# Tuning a helical minibinder against a bacterial kinase

A leucine ringed by charged residues sits in the middle of this binding site, which lies mostly on helices of a non-specific serine/threonine protein kinase from an Armatimonadota bacterium. The sequence may represent just one domain of the protein.

Target sequence: MRYIQRPVGRDGVDGKGDGLAVAENECAACVELKFPCRPEYVGVARLAILGVASRMKFSYDEVEDVRLAVGEACTTSVEWAERNGKTDSQIILRSEIGQEKLVVDIFDQAGDRADDSRAGESEQESENLGALLITLLVDEVTVSPHDGGTHVRMVKYARQR

Starting binder, 63 residues: MHLTRAERIARAARRYERQLERIEPRLRAHIRREDGEIDEARVAQLMPPLAPRALAHYEQDLQ

Predicted starting complex, target first:
Amino acid sequence: MRYIQRPVGRDGVDGKGDGLAVAENECAACVELKFPCRPEYVGVARLAILGVASRMKFSYDEVEDVRLAVGEACTTSVEWAERNGKTDSQIILRSEIGQEKLVVDIFDQAGDRADDSRAGESEQESENLGALLITLLVDEVTVSPHDGGTHVRMVKYARQR
Amino acid sequence: MHLTRAERIARAARRYERQLERIEPRLRAHIRREDGEIDEARVAQLMPPLAPRALAHYEQDLQ
Repeated sequence: MRYIQRPVGRDGVDGKGDGLAVAENECAACVELKFPCRPEYVGVARLAILGVASRMKFSYDEVEDVRLAVGEACTTSVEWAERNGKTDSQIILRSEIGQEKLVVDIFDQAGDRADDSRAGESEQESENLGALLITLLVDEVTVSPHDGGTHVRMVKYARQR
Repeated sequence: MHLTRAERIARAARRYERQLERIEPRLRAHIRREDGEIDEARVAQLMPPLAPRALAHYEQDLQ
């Protein structure tokens, strides 16, 4: 994506009339949720993303796809936090509503995912299935290490019909 | 008016079933052998464990 040079409100100046051409509606639909990395909050994340995704020109099925993908990503973070003794950590779910796409970023501090010989085969299989499921539900997904945990970025494009 | 518990369960079941109907063809399109053909045996192996994984989220929505 060609970057619109510093159009982002990193300076916190969305719609302040300083001549920034971006309409507030196009950039102001950012939602961030921070919650404990524990199983009981996965449903809260799924409810939050319903509200966000419903603002997109998505079909009913596309909204359901995003909700399931978010649920899977959060569940994976919780599973790793349990495995790594990081159950006091938090998840940050950040969503950015664009005209043509929804970008969802999930950050955790659940520790390293690279190798867990203590996890046993069933936990490794569960993680692989979760990643596969997300891949089937969204248009782009990336998973990268991030400051004591993992960053999952998901992109779902709004179809032009 | 509020939905009964039975109605909420039936609605969640329909959402889950609809989601599975969308997942299977995507899995088929995604799982390819090196020759580019659909790996049907692998699809058949993967669909059964994927289904309960999706279901768990719909069950949690009822909580």

That leucine is the target's Leu68. Around it lie the acidic Asp61, Glu64, Asp65 and Glu72 and the basic Arg46 and Arg67, while Leu129, Leu132, Leu133 and Leu136 form a nonpolar strip nearby. The binder meets this surface with two helices. Both chains have an Asp61.

All structures and binding changes here are computed, and none is measured. Each trial mutates the current lead, initially the starting binder, and is compared with it.

## Trial 1: R22Y + D61G

The binder's Arg22, on helix 1, forms salt bridges with the target's Asp61 and Asp65, and its own Asp61, on helix 2, pairs with the target's Arg46 and Arg67. What happens with tyrosine and glycine in their places?

Prediction: A large loss, with no reliable placement of the binder. Both mutations remove a charge that complements the target, and glycine can also loosen a helix. Either could be responsible.

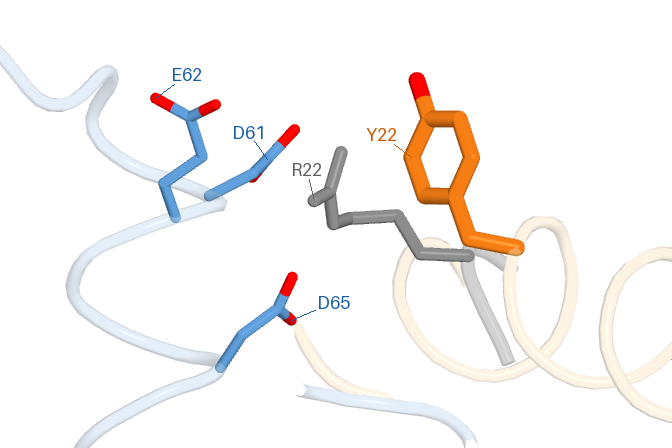
R22Y near the target's Asp61 and Asp65, with the old side chain gray, the new one orange and target residues blue. These views use one predicted model apiece and draw its polar contacts as dashes; only those that persist from model to model count as bonds in the text.

## Trial 2: R53S + Q60I

On binder helix 2, Arg53 pairs with the target's Glu72, hydrogen-bonds to Ser126 and lies against Leu129 and Gly130. The binder's Gln60 bonds to the backbone of the target's Pro39 and touches Val42 and Gly43. How do serine and isoleucine compare?

Prediction: The variant is predicted to bind far worse, and its position is uncertain. Serine lacks arginine's reach and charge, and isoleucine has no hydrogen-bonding side chain, so both may contribute.

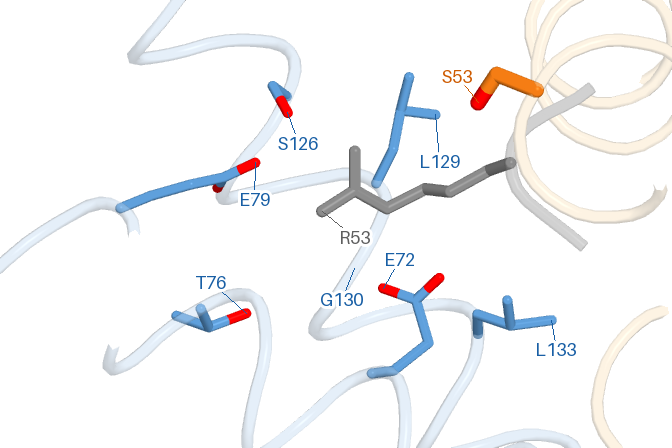
R53S overlaid on the earlier pose, near the target's Glu72, Ser126 and Leu129.

## Trial 3: R15F + R53M

Arg15 on binder helix 1 forms a salt bridge with the target's Glu64 but sits near the like charges of Arg46 and Arg67. What if it becomes phenylalanine while the binder's Arg53, the partner of Glu72, becomes methionine?

Prediction: Predicted affinity falls steeply, and no dependable complex emerges. Methionine keeps much of arginine's length, but cannot replace its charge or hydrogen bonds. The phenylalanine's share of the loss is unknown.

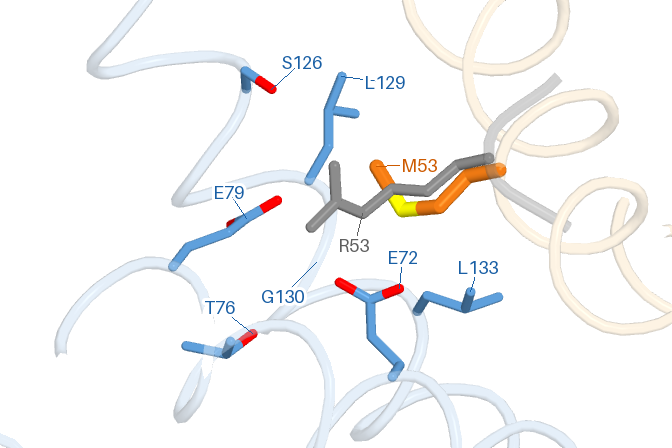
R53M with the target's Glu72, Ser126, Leu129 and Leu133.

## Trial 4: A54V

Ala54 on binder helix 2 rests against the target's Leu68. What does the larger, branched valine do here?

Prediction: A gain. Val54 touches both Leu68 and Leu133, probably filling nonpolar space that alanine leaves open. The binder's His57 and Gln60 also pick up hydrogen bonds to the target's Arg46, while Gln60 gives up its bond to Pro39. A54V is carried forward in the current lead.

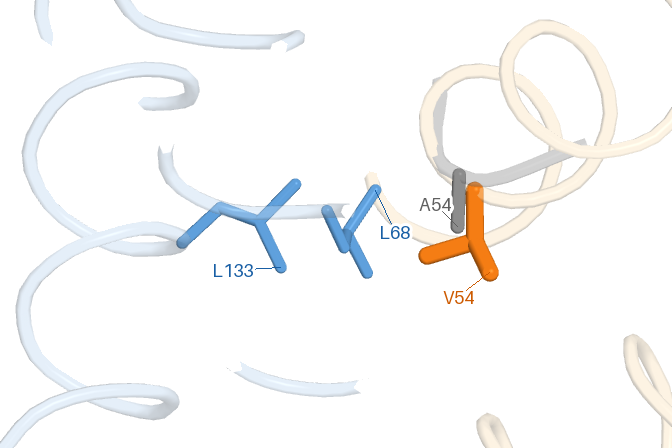
A54V beside the target's Leu68 and Leu133.

## Trial 5: L27H + H57Y

Leu27 on binder helix 1 nestles against the target's Leu132 and Leu136. His57 on binder helix 2 bonds to the target's Arg46 and touches Arg67 and Leu68. What follows from histidine at 27 and tyrosine at 57?

Prediction: The pair is computed to be strongly unfavorable, leaving the binding mode unresolved. A polar histidine may suit the leucine strip poorly, and tyrosine may be too bulky for its spot, but the effects cannot be separated.

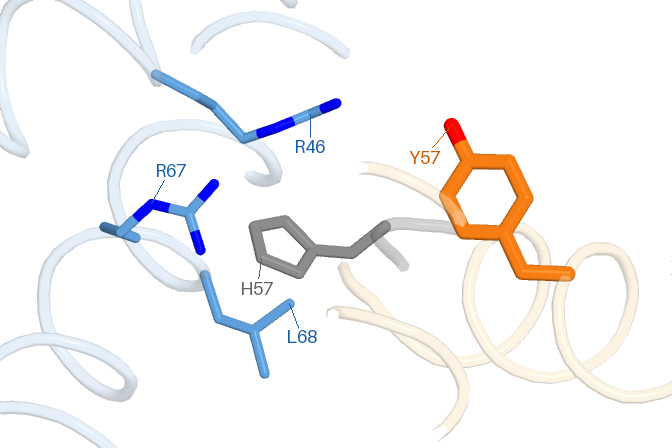
H57Y overlaid on the earlier pose, with the target's Arg46, Arg67 and Leu68.

## Trial 6: R18A

Arg18 on binder helix 1 lies against the target's Asp61 and forms a salt bridge with it. What happens when it is trimmed to alanine?

Prediction: The mutation is predicted to be harmless, with essentially no change. Ala18 makes no lasting contact with the target. The binder's Arg22 pairs with the same aspartate, which may make Arg18 dispensable in this design. The current lead keeps arginine.

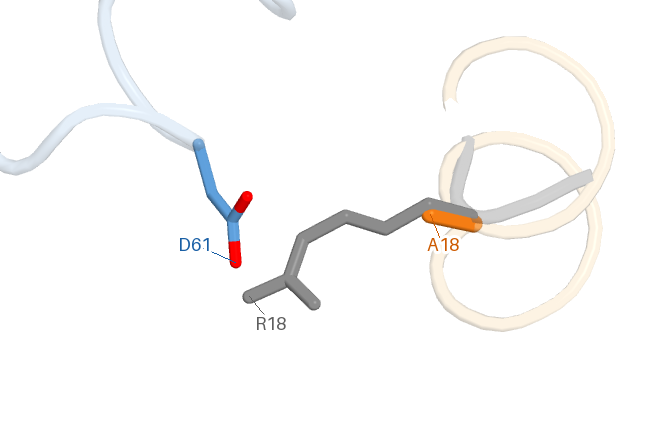
R18A near the target's Asp61.

## Trial 7: D61Q

In the current lead, the binder's Asp61 forms a salt bridge with the target's Arg67. How does neutral glutamine fare at this end of helix 2?

Prediction: A large loss. Gln61 finds no stable partner, the binder shifts, and its Gln60 stops resting on the target's Arg46. The negative charge probably anchors the helix beside the target's arginines, which would also fit the result with glycine in trial 1.

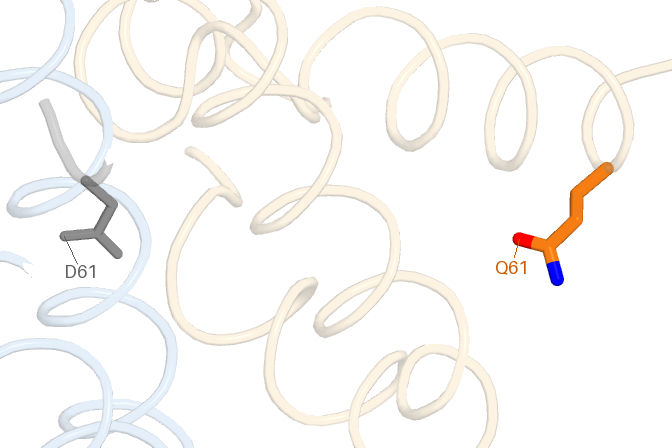
D61Q with the earlier binder overlaid on the variant's pose, and no target residue near enough to be drawn.

## Trial 8: R18Y + V54A

The binder's Arg18 pairs with the target's Asp61, and its Val54 touches Leu68 and Leu133. What is the effect of tyrosine at 18 together with a return to alanine at 54?

Prediction: The variant is predicted to bind much worse. Tyr18 hydrogen-bonds to the target's Asp61, but Ala54 no longer reaches Leu133. The binder's Gln19 loses Asp65 and Leu68, and His57 loses its bond to Arg46, despite some new packing elsewhere. Given trial 4, removing valine probably explains part of the loss.

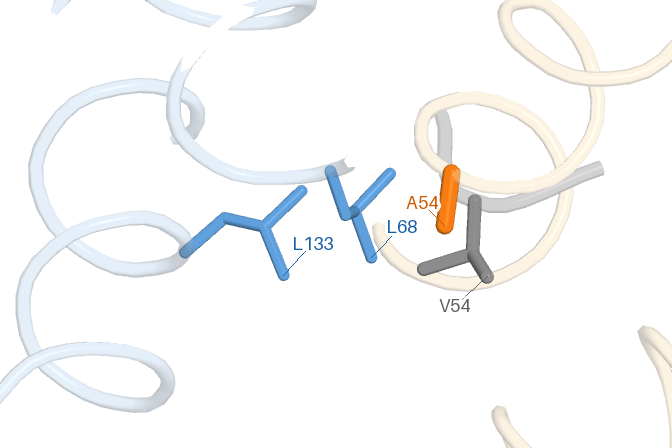
V54A beside the target's Leu68 and Leu133.

## Trial 9: R18N + R22Y

The binder's Arg18 and Arg22 both pair with the target's Asp61, and Arg22 also reaches Asp65. What if they become asparagine and tyrosine?

Prediction: Predicted affinity falls sharply. Asn18 has no consistent contact, Tyr22 hydrogen-bonds to Asp65 and the backbone of the target's Asp61, and the binder's Val54 slips off Leu68. Neutral hydrogen bonds seem a poor substitute for salt bridges on this acidic patch. Since Arg18 could be removed in trial 6, suspicion falls on R22Y or on losing both charges together.

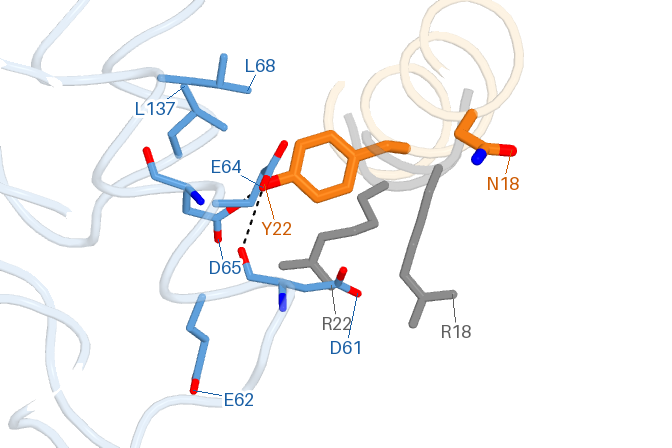
R18N + R22Y facing the target's Asp61, Glu64 and Asp65.

## Trial 10: R15W + R26K

The binder's Arg15 now bonds to the target's Tyr60 and pairs with Glu64, close to Arg67. Further along helix 1, Arg26 pairs with the target's Asp65, lies on Leu136 and bonds to its backbone, near the positive Lys156. How do tryptophan and lysine perform?

Prediction: The combination is predicted to be very harmful. Trp15 only leans on Tyr60, and Lys26 keeps the salt bridge and packing but misses the backbone bond. The binder's Gln19, Val54 and His57 also lose contacts. Tryptophan's bulk or lysine's more limited hydrogen bonding could be unsettling the interface.

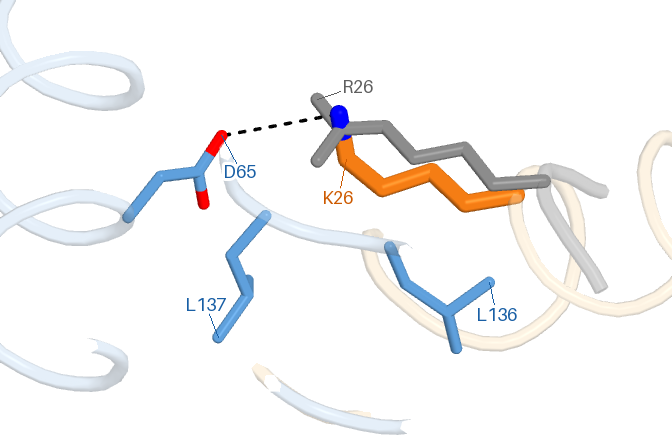
R26K with the target's Asp65, Leu136 and Leu137.

## Trial 11: R53N + Q60E

The binder's Arg53 engages the target's Glu72, Ser126 and Leu129, while its Gln60 touches and bonds to Arg46. What do asparagine at 53 and glutamate at 60 bring?

Prediction: A large loss, and the binder cannot be placed with confidence. Glutamate could in principle pair with Arg46, but any benefit is hidden. Losing Arg53 is a plausible cause, as in trials 2 and 3.

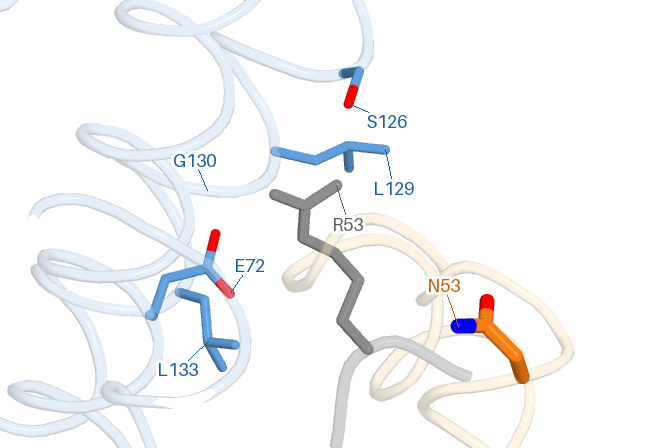
R53N overlaid on the earlier pose, near the target's Glu72, Ser126 and Leu129.

## Trial 12: R53N + H57Q

One helical turn from the binder's Arg53, the partner of Glu72 and Ser126, His57 contacts the target's Arg46, Arg67 and Leu68. What happens when both become amides?

Prediction: This pair is computed to be highly unfavorable, with no trustworthy pose. It shares R53N with trial 11, so the missing arginine may be enough to explain the result, which says little about glutamine at 57.

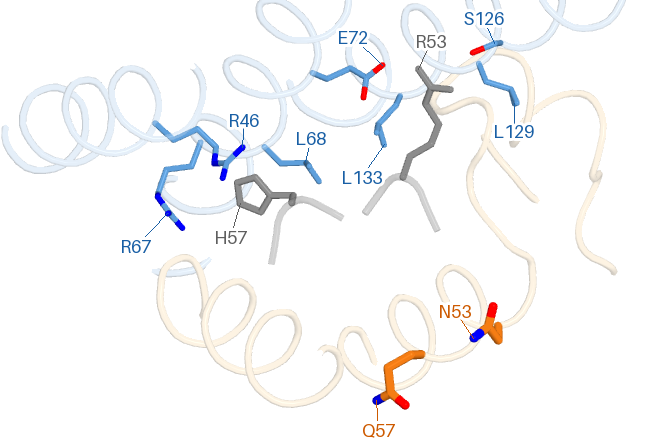
R53N + H57Q overlaid on the earlier pose, with the target's Arg46, Leu68, Glu72 and Ser126.

## Trial 13: R53I

The binder's Arg53 combines polar bonds to the target's Glu72 and Ser126 with packing against Leu129. How does isoleucine do as the only mutation?

Prediction: Predicted affinity falls a long way, and the binder has no well-defined position. This time the loss belongs to position 53 alone. Together with the serine, methionine and asparagine variants, it suggests that the spot needs a long, positively charged hydrogen-bond donor.

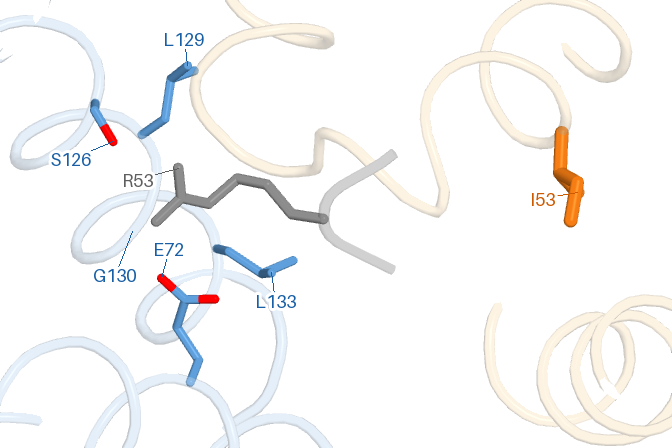
R53I overlaid on the earlier pose, near the target's Glu72, Ser126 and Leu129.

## Trial 14: R18H

The binder's Arg18 forms a salt bridge with the target's Asp61. What difference does histidine make?

Prediction: The mutation is computed to be about neutral. His18 hydrogen-bonds to the same aspartate. As with alanine, this design seems to manage without the charge at 18. The current lead is unchanged.

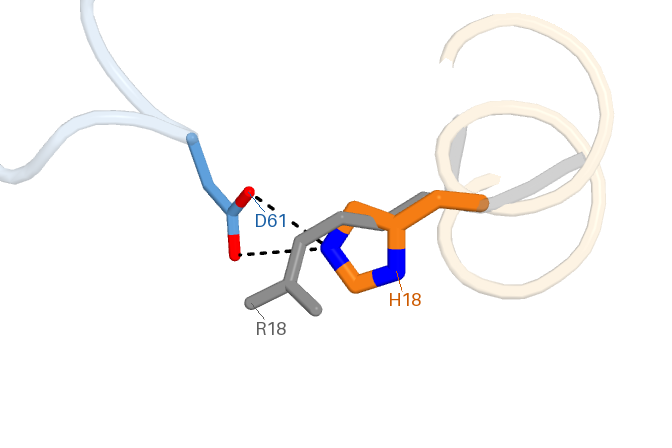
R18H beside the target's Asp61.

## Trial 15: R26E + L46S

The binder's Arg26 contacts the target's Asp65 and Leu136 near Lys156, and Leu46 on binder helix 2 sits against the target's Leu132. What results from glutamate and serine at these positions?

Prediction: The variant is predicted to bind far worse, without a convincing docked arrangement. Glutamate might complement Lys156 but would repel Asp65, and serine offers little to the leucine strip. Either mutation could account for the loss.

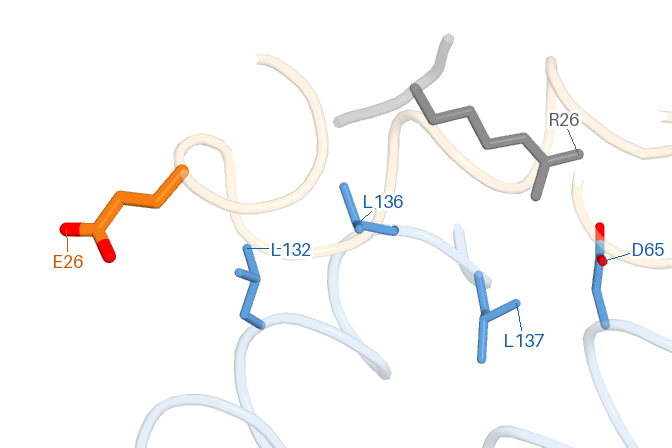
R26E overlaid on the earlier pose, near the target's Asp65, Leu132 and Leu136.

## Trial 16: R15N + H57Q

The binder's Arg15 bonds to the target's Tyr60 and Glu64 while sitting near Arg67, and its His57 contacts Arg46, Arg67 and Leu68. How does the design respond to asparagine at 15 and glutamine at 57?

Prediction: The pair is predicted to be helpful. Asn15 keeps the bond to Tyr60, shedding both the Glu64 salt bridge and the like charge near Arg67. Gln57 rests on Leu68 and Gly71, hydrogen-bonds to Thr75 and the Gly71 backbone, and uses its own backbone to bond to Arg46. The binder's Gln60 trades its bond to Arg46 for one to the Gly43 backbone and touches Val42.

Reduced repulsion and better-placed hydrogen bonds may both matter, though neither mutation is tested alone. The result also supports blaming R53N in trial 12. Both mutations join A54V in the current lead.

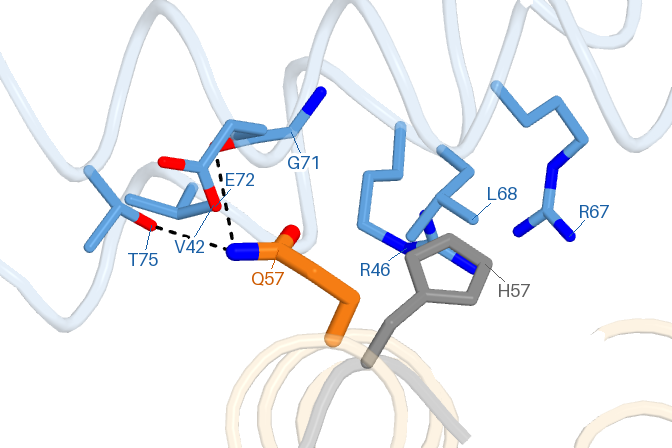
H57Q among the target's Arg46, Leu68, Gly71 and Thr75.

## Trial 17: R26N

The binder's Arg26 pairs with the target's Asp65 and both touches and bonds to Leu136, with Lys156 close by. What does an uncharged asparagine do?

Prediction: A loss. Asn26 retains the Leu136 contacts and avoids the like charge of Lys156, but forfeits the salt bridge. Hydrogen bonds around the binder's Gln57 and Gln60 also change. Pairing with Asp65 apparently outweighs the repulsion, and arginine supplies both that charge and the backbone bond that lysine missed.

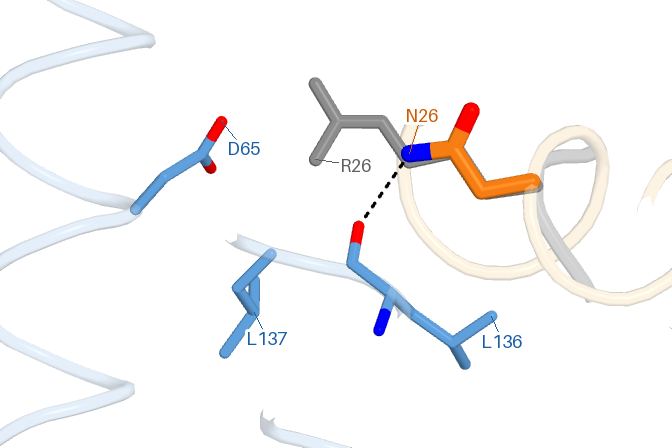
R26N with the target's Asp65, Leu136 and Leu137.

## Trial 18: R18H

The binder's Arg18 still pairs with the target's Asp61. How does histidine fare now that the current lead carries Asn15 and Gln57?

Prediction: Here it is computed to be unfavorable. His18 again bonds to the target's Asp61, but the binder's Gln57 loses its bond to Thr75 and rearranges against Arg46, and Gln60 loses its bond to Gly43. The local contact does not explain the difference from trial 14. Possibly the charge at 18 matters more once Arg15 is gone.

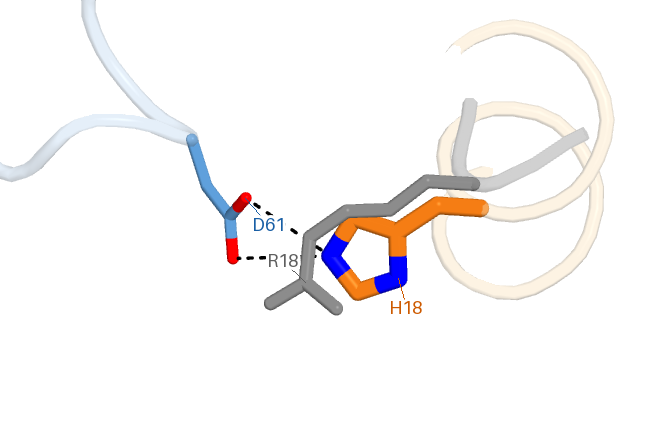
R18H next to the target's Asp61.

## The final design

The best design overall is that of trial 16, carrying R15N + A54V + H57Q. It is predicted to bind far better than the starting binder, and its interface is modelled with confidence.

Final sequence: MHLTRAERIARAARNYERQLERIEPRLRAHIRREDGEIDEARVAQLMPPLAPRVLAQYEQDLQ

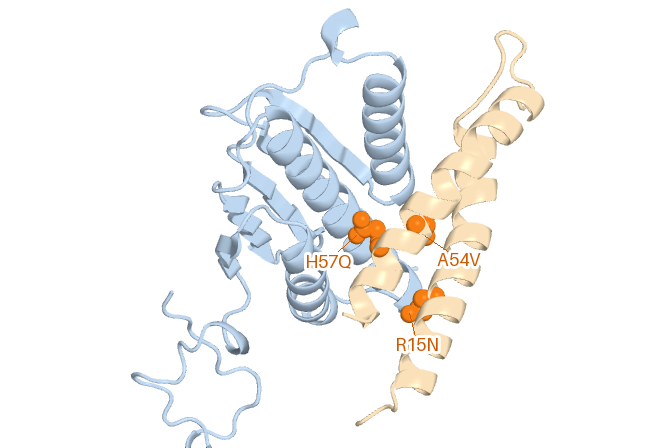
The final complex, with the target pale blue, the binder pale orange and the side chains that differ from the start as orange spheres.

## What this target wants from a binder

The predictions favor matched charges around a nonpolar center. Single mutations give the clearest support to the binder's Arg53 facing the target's Glu72 and Ser126, its Asp61 facing Arg46 and Arg67, and its Arg26 spanning Asp65 and Leu136. Arg22 on the target's acidic patch also looks worth keeping, though it is only changed in pairs, and the value of Arg18 depends on the rest of the design.

At the center, valine at binder position 54 is favored over alanine for reaching the target's Leu68 and Leu133. The binder's Leu27, Leu46, Pro49 and Leu50 cover the leucine strip, although none is tested alone. Neutral amides at binder positions 15 and 57 are favored as a pair, bonding to the target's Tyr60, Gly71 and Thr75.

The predictions argue against removing the charges at binder positions 26, 53 and 61, or shrinking Val54. With less certainty, since the evidence comes from paired mutations, they also disfavor large aromatics at 15, 22 and 57 and polar side chains against the leucine strip.